# Fitting a minibinder to a bacterial DUF3224 protein

How can a small helical protein grip a surface of strands and loops where methionines and aromatic rings lie beside lysines and polar backbone groups? That is the problem posed by this site on a bacterial DUF3224 domain-containing protein. Every structure and outcome here comes from computational prediction, not from an assay.

Target sequence: MHHAHGTFTVEMKPAAASPAEGLTTFTMQKKFEGDLTGTGQGEMISAGDYKAGAAGYVAIETVTGTLDGRQGSFALAQLATVDASGPRMQVIVVPGSGTGALKGIGGTFTISIEHGQHFYQLDYTLPE

Starting binder, 64 residues: MSEEEEEKLDEALEIAQERFGEIEGYKDQPEEFNKFIENDLNELREEYGLSEEGYEIVFYSLLV

The two are predicted to dock like this:
Amino acid sequence: MHHAHGTFTVEMKPAAASPAEGLTTFTMQKKFEGDLTGTGQGEMISAGDYKAGAAGYVAIETVTGTLDGRQGSFALAQLATVDASGPRMQVIVVPGSGTGALKGIGGTFTISIEHGQHFYQLDYTLPE
Amino acid sequence: MSEEEEEKLDEALEIAQERFGEIEGYKDQPEEFNKFIENDLNELREEYGLSEEGYEIVFYSLLV
Repeated sequence: MHHAHGTFTVEMKPAAASPAEGLTTFTMQKKFEGDLTGTGQGEMISAGDYKAGAAGYVAIETVTGTLDGRQGSFALAQLATVDASGPRMQVIVVPGSGTGALKGIGGTFTISIEHGQHFYQLDYTLPE
Repeated sequence: MSEEEEEKLDEALEIAQERFGEIEGYKDQPEEFNKFIENDLNELREEYGLSEEGYEIVFYSLLV
């Protein structure tokens, strides 16, 4: 098991169309720094009423760059909910999504906001 | 969204991220998270005149 740390920035913009009533879609662009350097591009779909503290979203994105010296790409899938108990998030490496030197990558990704920055920890495995 | 609206959104987001980052262990402090949503984010929305779309972007940008 390997552990990578760093920061990222995110820009979100509304997508051109909502796929259905009650759903809102956004595009995401991320820039990763630290042990993972590169860019992410994806989309997020949300539902519910975040102002009332009851909402959820899913997101999927492709990350392209260098992880601990290995060049390639992989995808991340995120599921999150917000309710009276606050936010809960789960982010995983999409199985089979690795390319280049990252082929076969798997793992989990953790996000936290501290001092105005998005911090990440990627706990990952590679074949052999 | 106009260039002026994007600029206001960027300013509000930067402040929101700083204030949210001051909540230590926000994932384990639902009351502090809820107070931030009710007070800080709503205050920023009004101060910067954010649209509903802009406000939603600020909220989710703190998480994704």

Each candidate alters the incumbent, the best design so far. Residues belong to the binder unless marked as the target's.

## G21Y and P30H

G21 in helix 1 grazes target residues I113 to G116, and P30 in helix 2 rests on target S85. What happens with aromatic rings at both positions?

The calculation disfavors the pair. It yields no reliable bound structure, so contacts cannot explain why.

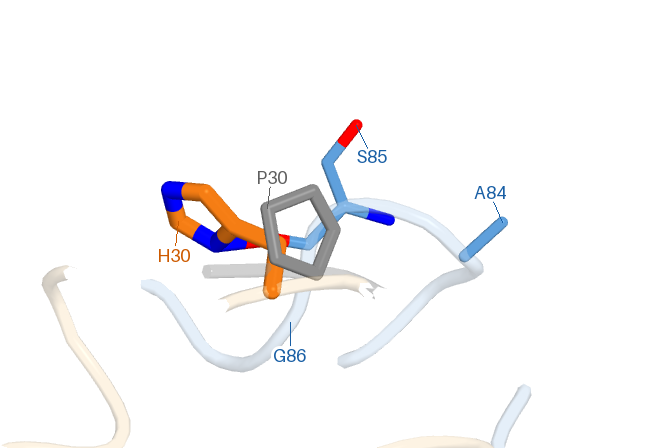
P30H near target A84, S85 and G86, with the old side chain gray, the new one orange and target residues blue. Each close-up shows one of several predicted models, with close polar atoms joined by dashes; the description keeps to bonds found in a majority of the models.

## K27F, S61Q and V64E

Loop residue K27 hydrogen-bonds to the target's I111 backbone, S61's backbone bonds to target H118, and V64 nestles against target M12, M28 and Y57. How do phenylalanine, glutamine and glutamate compare?

Predicted affinity is lower, and the binder's placement is uncertain. A charge among V64's nonpolar neighbors is one plausible cost.

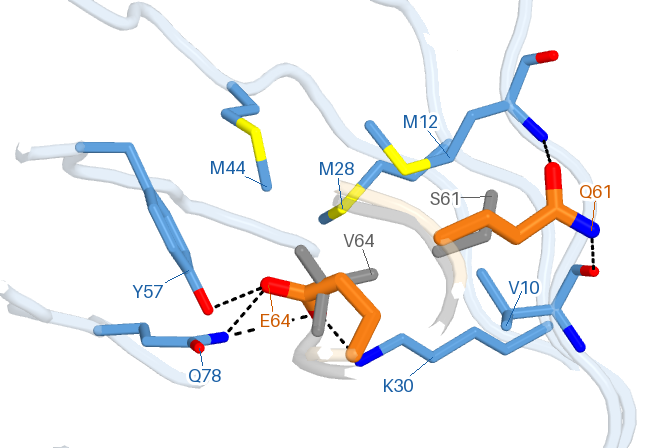
V64E and S61Q, with target M12, M28, K30 and Y57.

## K27F, Y60V and V64Y

Y60 in helix 3 contacts target M12, M44, S46, Y50 and Y57. What if it trades side chains with V64, which also touches target M12 and Y57, while K27F removes the lysine bonded to target I111?

This candidate is far less likely to bind, by the model. No dependable complex emerges, but the ring and the small side chain may not be interchangeable.

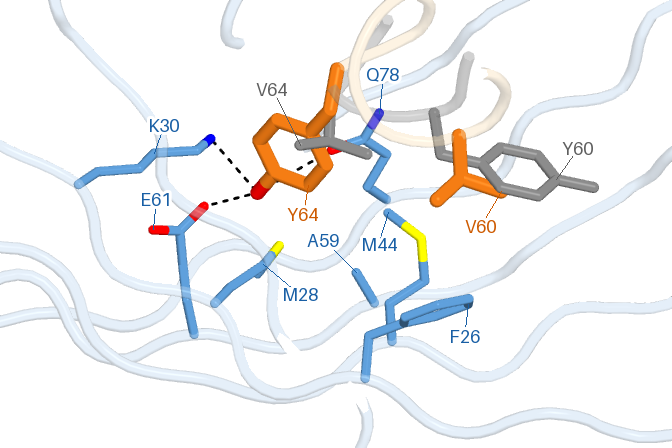
V64Y and Y60V, with target F26, M28, K30 and M44.

## F33E, I37V and E56L

In helix 2, F33 lies against target V82 and P87, and I37 skims target Y50. E56 in helix 3 meets target T24, F26 and Y50. What follows from relocating a charge and trimming I37?

The changes are expected to hurt. Glutamate may suit F33's nonpolar partners poorly, though no trustworthy structure supports that guess.

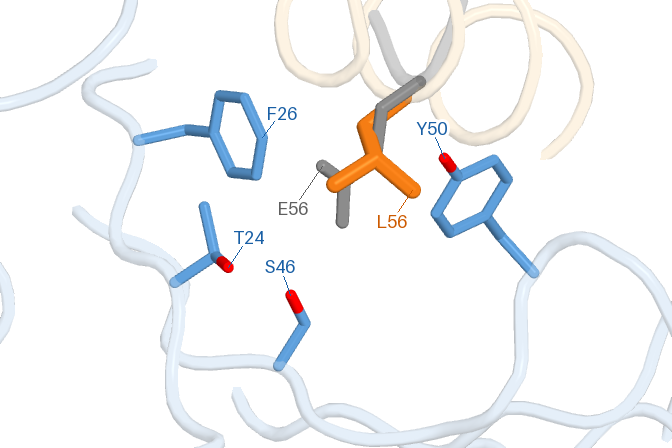
E56L beside target T24, F26, S46 and Y50.

## N34S and I57W

N34 in helix 2 brushes target D83 and A84, while I57 in helix 3 sits on target P14 and F26. How do a smaller and a larger residue fare there?

The calculation disfavors them. W57 contacts target M12 and F26 and hydrogen-bonds to the former's backbone, but Y60 loses target M12 and K27 loses its bond to target I111. The bulky ring may displace its neighbors.

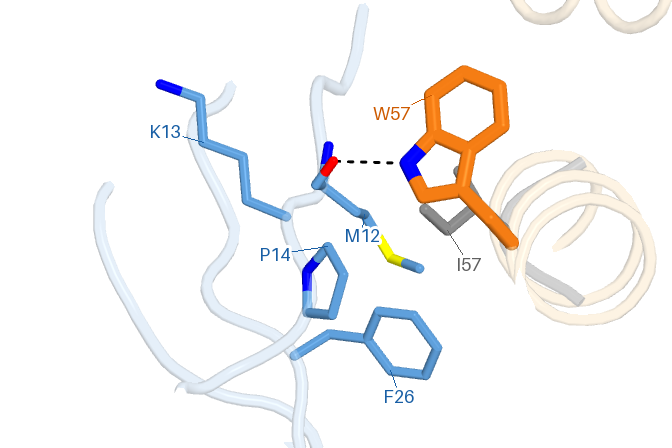
I57W among target M12, P14 and F26.

## Q17Y and V64I

Q17 in helix 1 touches target G116, and the terminal V64 touches target M12, M28 and Y57. Does enlarging both matter?

Predicted affinity is about the same, so the starting design remains the incumbent. Y17 adds target I113 and H118, and I64 adds target M44, yet the extra contacts bring no clear benefit.

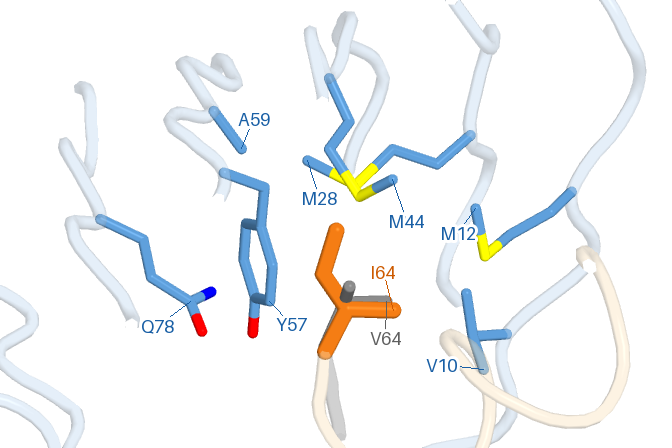
V64I among target M12, M28, M44 and Y57.

## E18Y and Y55M

E18 in helix 1 just reaches target G116, while Y55 in helix 3 leans on target Y50 and K51. What comes of adding one ring and removing another?

The calculation favors this candidate, and both changes carry forward. Y18 and M55 touch the target only lightly, but Q17 gains a hydrogen bond to the target's G116 backbone, I37 settles on target Y50, and I57 reaches target M12. Other contacts disappear, so the benefit may come from a shift in seating.

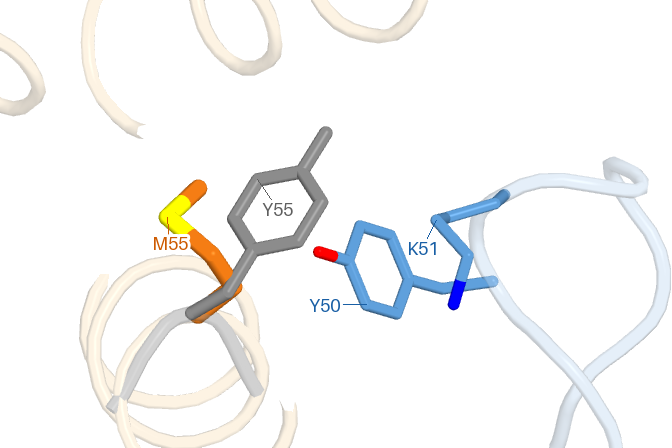
Y55M beside target Y50 and K51.

## E52D

E52 in helix 3 forms a salt bridge with target K51. Does the acid's length matter?

The prediction hardly moves, and the incumbent stays. D52 keeps the bridge, suggesting that either length can reach the flexible lysine.

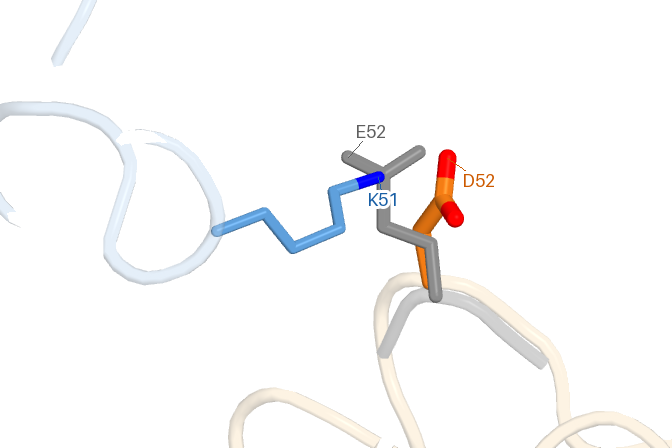
E52D beside target K51.

## L9V, Q17L and I57V

L9 in helix 1 has no lasting target contact. Q17 bonds to target G116 and touches target H118, while I57 meets target M12, P14 and F26. What if the amide becomes leucine and the other two shrink?

Predicted affinity is higher, making this the incumbent. L17 gives up the hydrogen bond but adds target I113, V57 keeps all three partners, and Y60 gains target F26. Better nonpolar fit is plausible, though no single change can take credit.

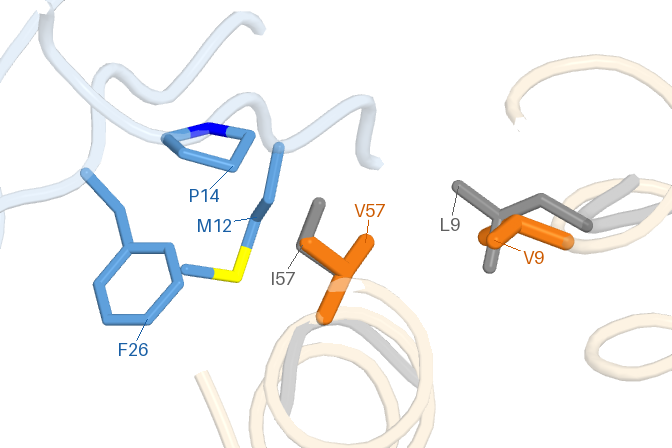
I57V and L9V, with target M12, P14 and F26.

## E6Y and Y60N

E6 in helix 1 grazes target K13, whereas Y60 spans target M12, F26, M44, S46 and Y57. How does gaining one tyrosine weigh against losing the other?

The exchange is expected to hurt. Y6 lies against target K13 and P14, but N60 retains only the two methionines. The new contacts probably cannot replace the ring's broad coverage.

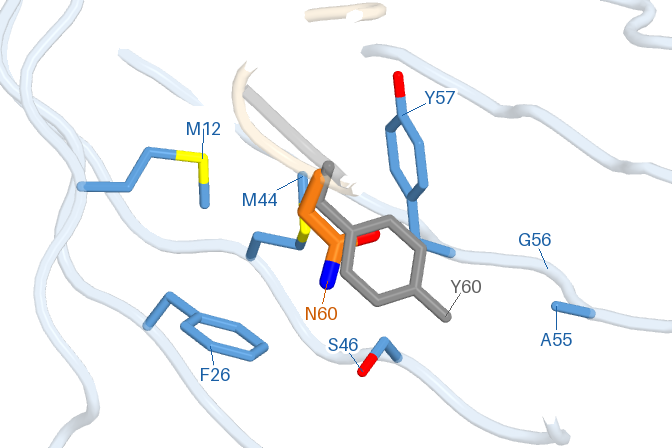
Y60N among target M12, F26, M44, S46 and Y57.

## M55V and L63F

In helix 3, M55 brushes target Y50, and L63 rests on target Y57 and M89. How do valine and phenylalanine fit?

By the model, binding is less likely. V55 still skims target Y50, but F63 exchanges leucine's partners for target P87, and hydrogen bonds from K27 and N34 vanish. The ring may not fit where leucine does.

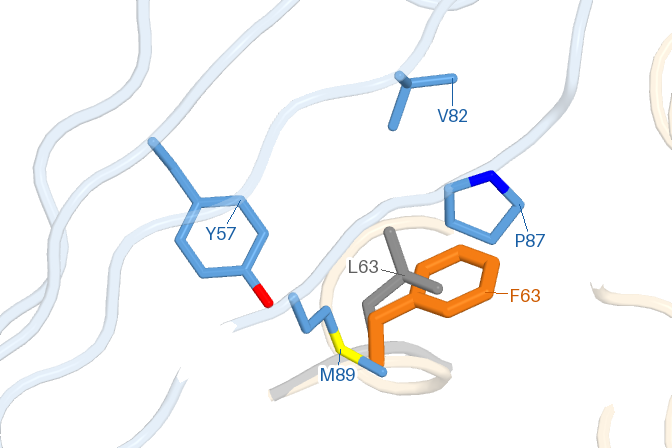
L63F with target Y57, V82, P87 and M89.

## N34Q

N34 now hydrogen-bonds to the backbone of A84, in a target loop. What does one more methylene do?

It is expected to help, and joins the incumbent. Q34 keeps the bond, while I37, L63 and V64 gain contacts with target K51, P87 and K30, respectively. Although K27 loses its bond, the longer amide may give the binder room to settle.

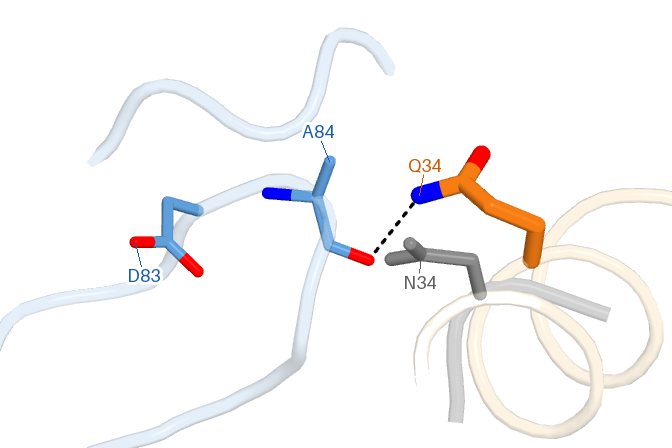
N34Q beside target D83 and A84.

## L13F and E52D

L13 in helix 1 makes no consistent target contact, and E52 pairs with target K51. What does a ring do alongside the shorter acid?

Predicted affinity is essentially unchanged, so neither is kept. F13 only grazes target V10 and H118, perhaps too lightly to matter, and D52 preserves the salt bridge.

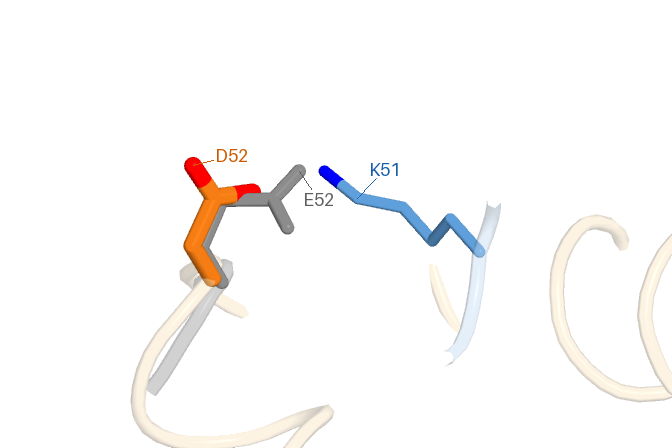
E52D with target K51.

## E6S, L17V and F59D

E6 skims target K13, L17 lies across target I113, G116 and H118, and F59 in helix 3 contacts target Y50 and V82. What happens when all three shrink?

The calculation strongly disfavors the result. S6 has no stable partner, V17 keeps only target G116, and D59 loses target V82. Lost nonpolar contact and a charge replacing a ring probably both contribute.

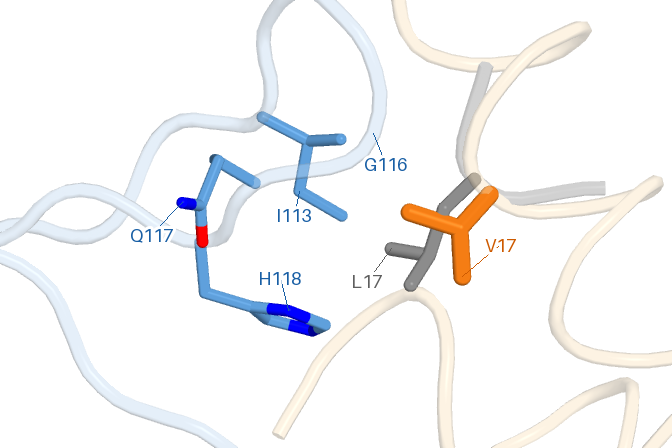
L17V beside target I113, G116 and H118.

## F20L, E53L and E56Q

F20 in helix 1 rests on target I113, while E53 and E56 in helix 3 touch target P14 and F26, respectively. What if the ring and both charges go?

Predicted affinity rises, and all three changes are kept. Each position retains its partner, and Q56 adds target Y50. Y26 and K27 gain hydrogen bonds to the target backbone, though Q34 loses its own. Neutral side chains may better suit this nonpolar patch, but the changes are not tested separately.

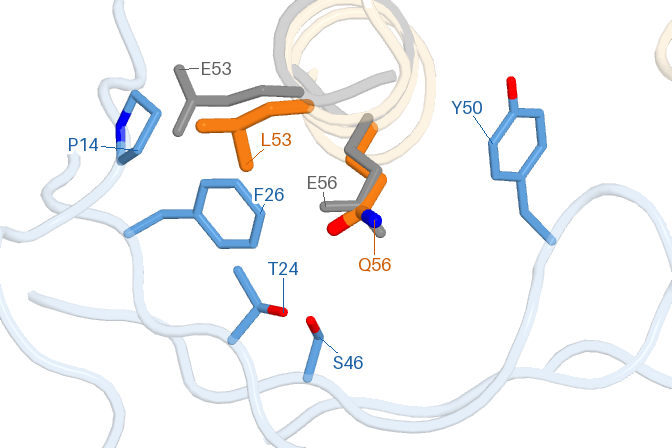
E56Q and E53L with target P14, F26 and Y50.

## K27R, Y60Q and L62S

K27 bonds to the target's I111 backbone, Y60 covers target M12, F26, M44, S46 and Y57, and L62 in helix 3 brushes target I113 and H118. How do three polar replacements fare?

Predicted affinity is far lower. R27 keeps the bond and adds target P87 and M89, and S62 remains a glancing contact. Q60 holds only the methionines, making the missing ring the likeliest cause.

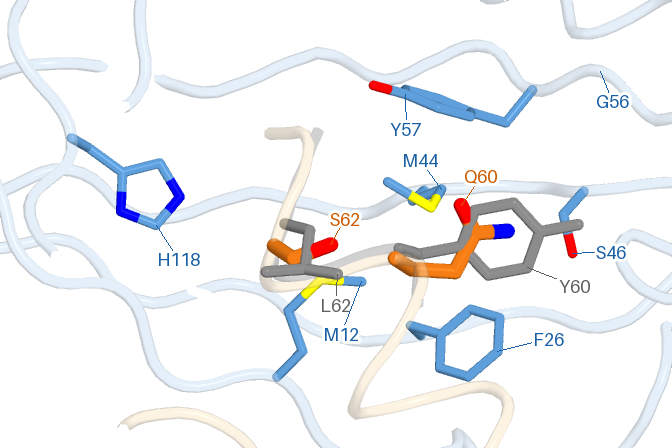
Y60Q and L62S with target M12, F26, M44, Y57 and H118.

## What this target wants

The best design carries L9V, Q17L, E18Y, F20L, N34Q, E53L, Y55M, E56Q and I57V. The calculation favors it greatly over the start and models its interface with confidence.

Final sequence: MSEEEEEKVDEALEIALYRLGEIEGYKDQPEEFQKFIENDLNELREEYGLSELGMQVVFYSLLV

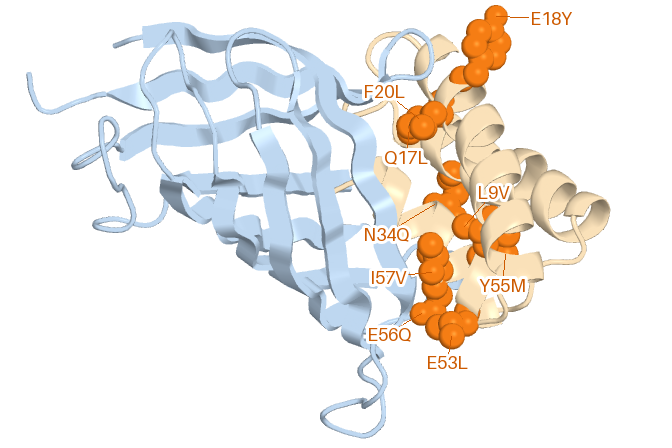
The final complex, with the target pale blue, the binder pale orange and side chains that differ from the start as orange spheres.

The predictions favor a largely nonpolar face on helix 3. Y60 spreads its ring across the target's methionines and aromatics, F59 spans target Y50 and V82, and modest aliphatic side chains fill positions 57, 63 and 64. Uncharged residues at 53 and 56 meet target P14 and F26, while either acid at 52 pairs with target K51. Outside that helix, the preferred design has leucines at 17 and 20 against target I113, F33 against target P87, and glutamine at 34.

The predictions argue against replacing Y60 with a small or amide side chain, putting acids at 33, 59 or 64, or placing rings at 57, 63 or 64. Each warning is an inference from changes made in groups. Overall, the model seems to reward matching size and polarity more than simply adding contacts.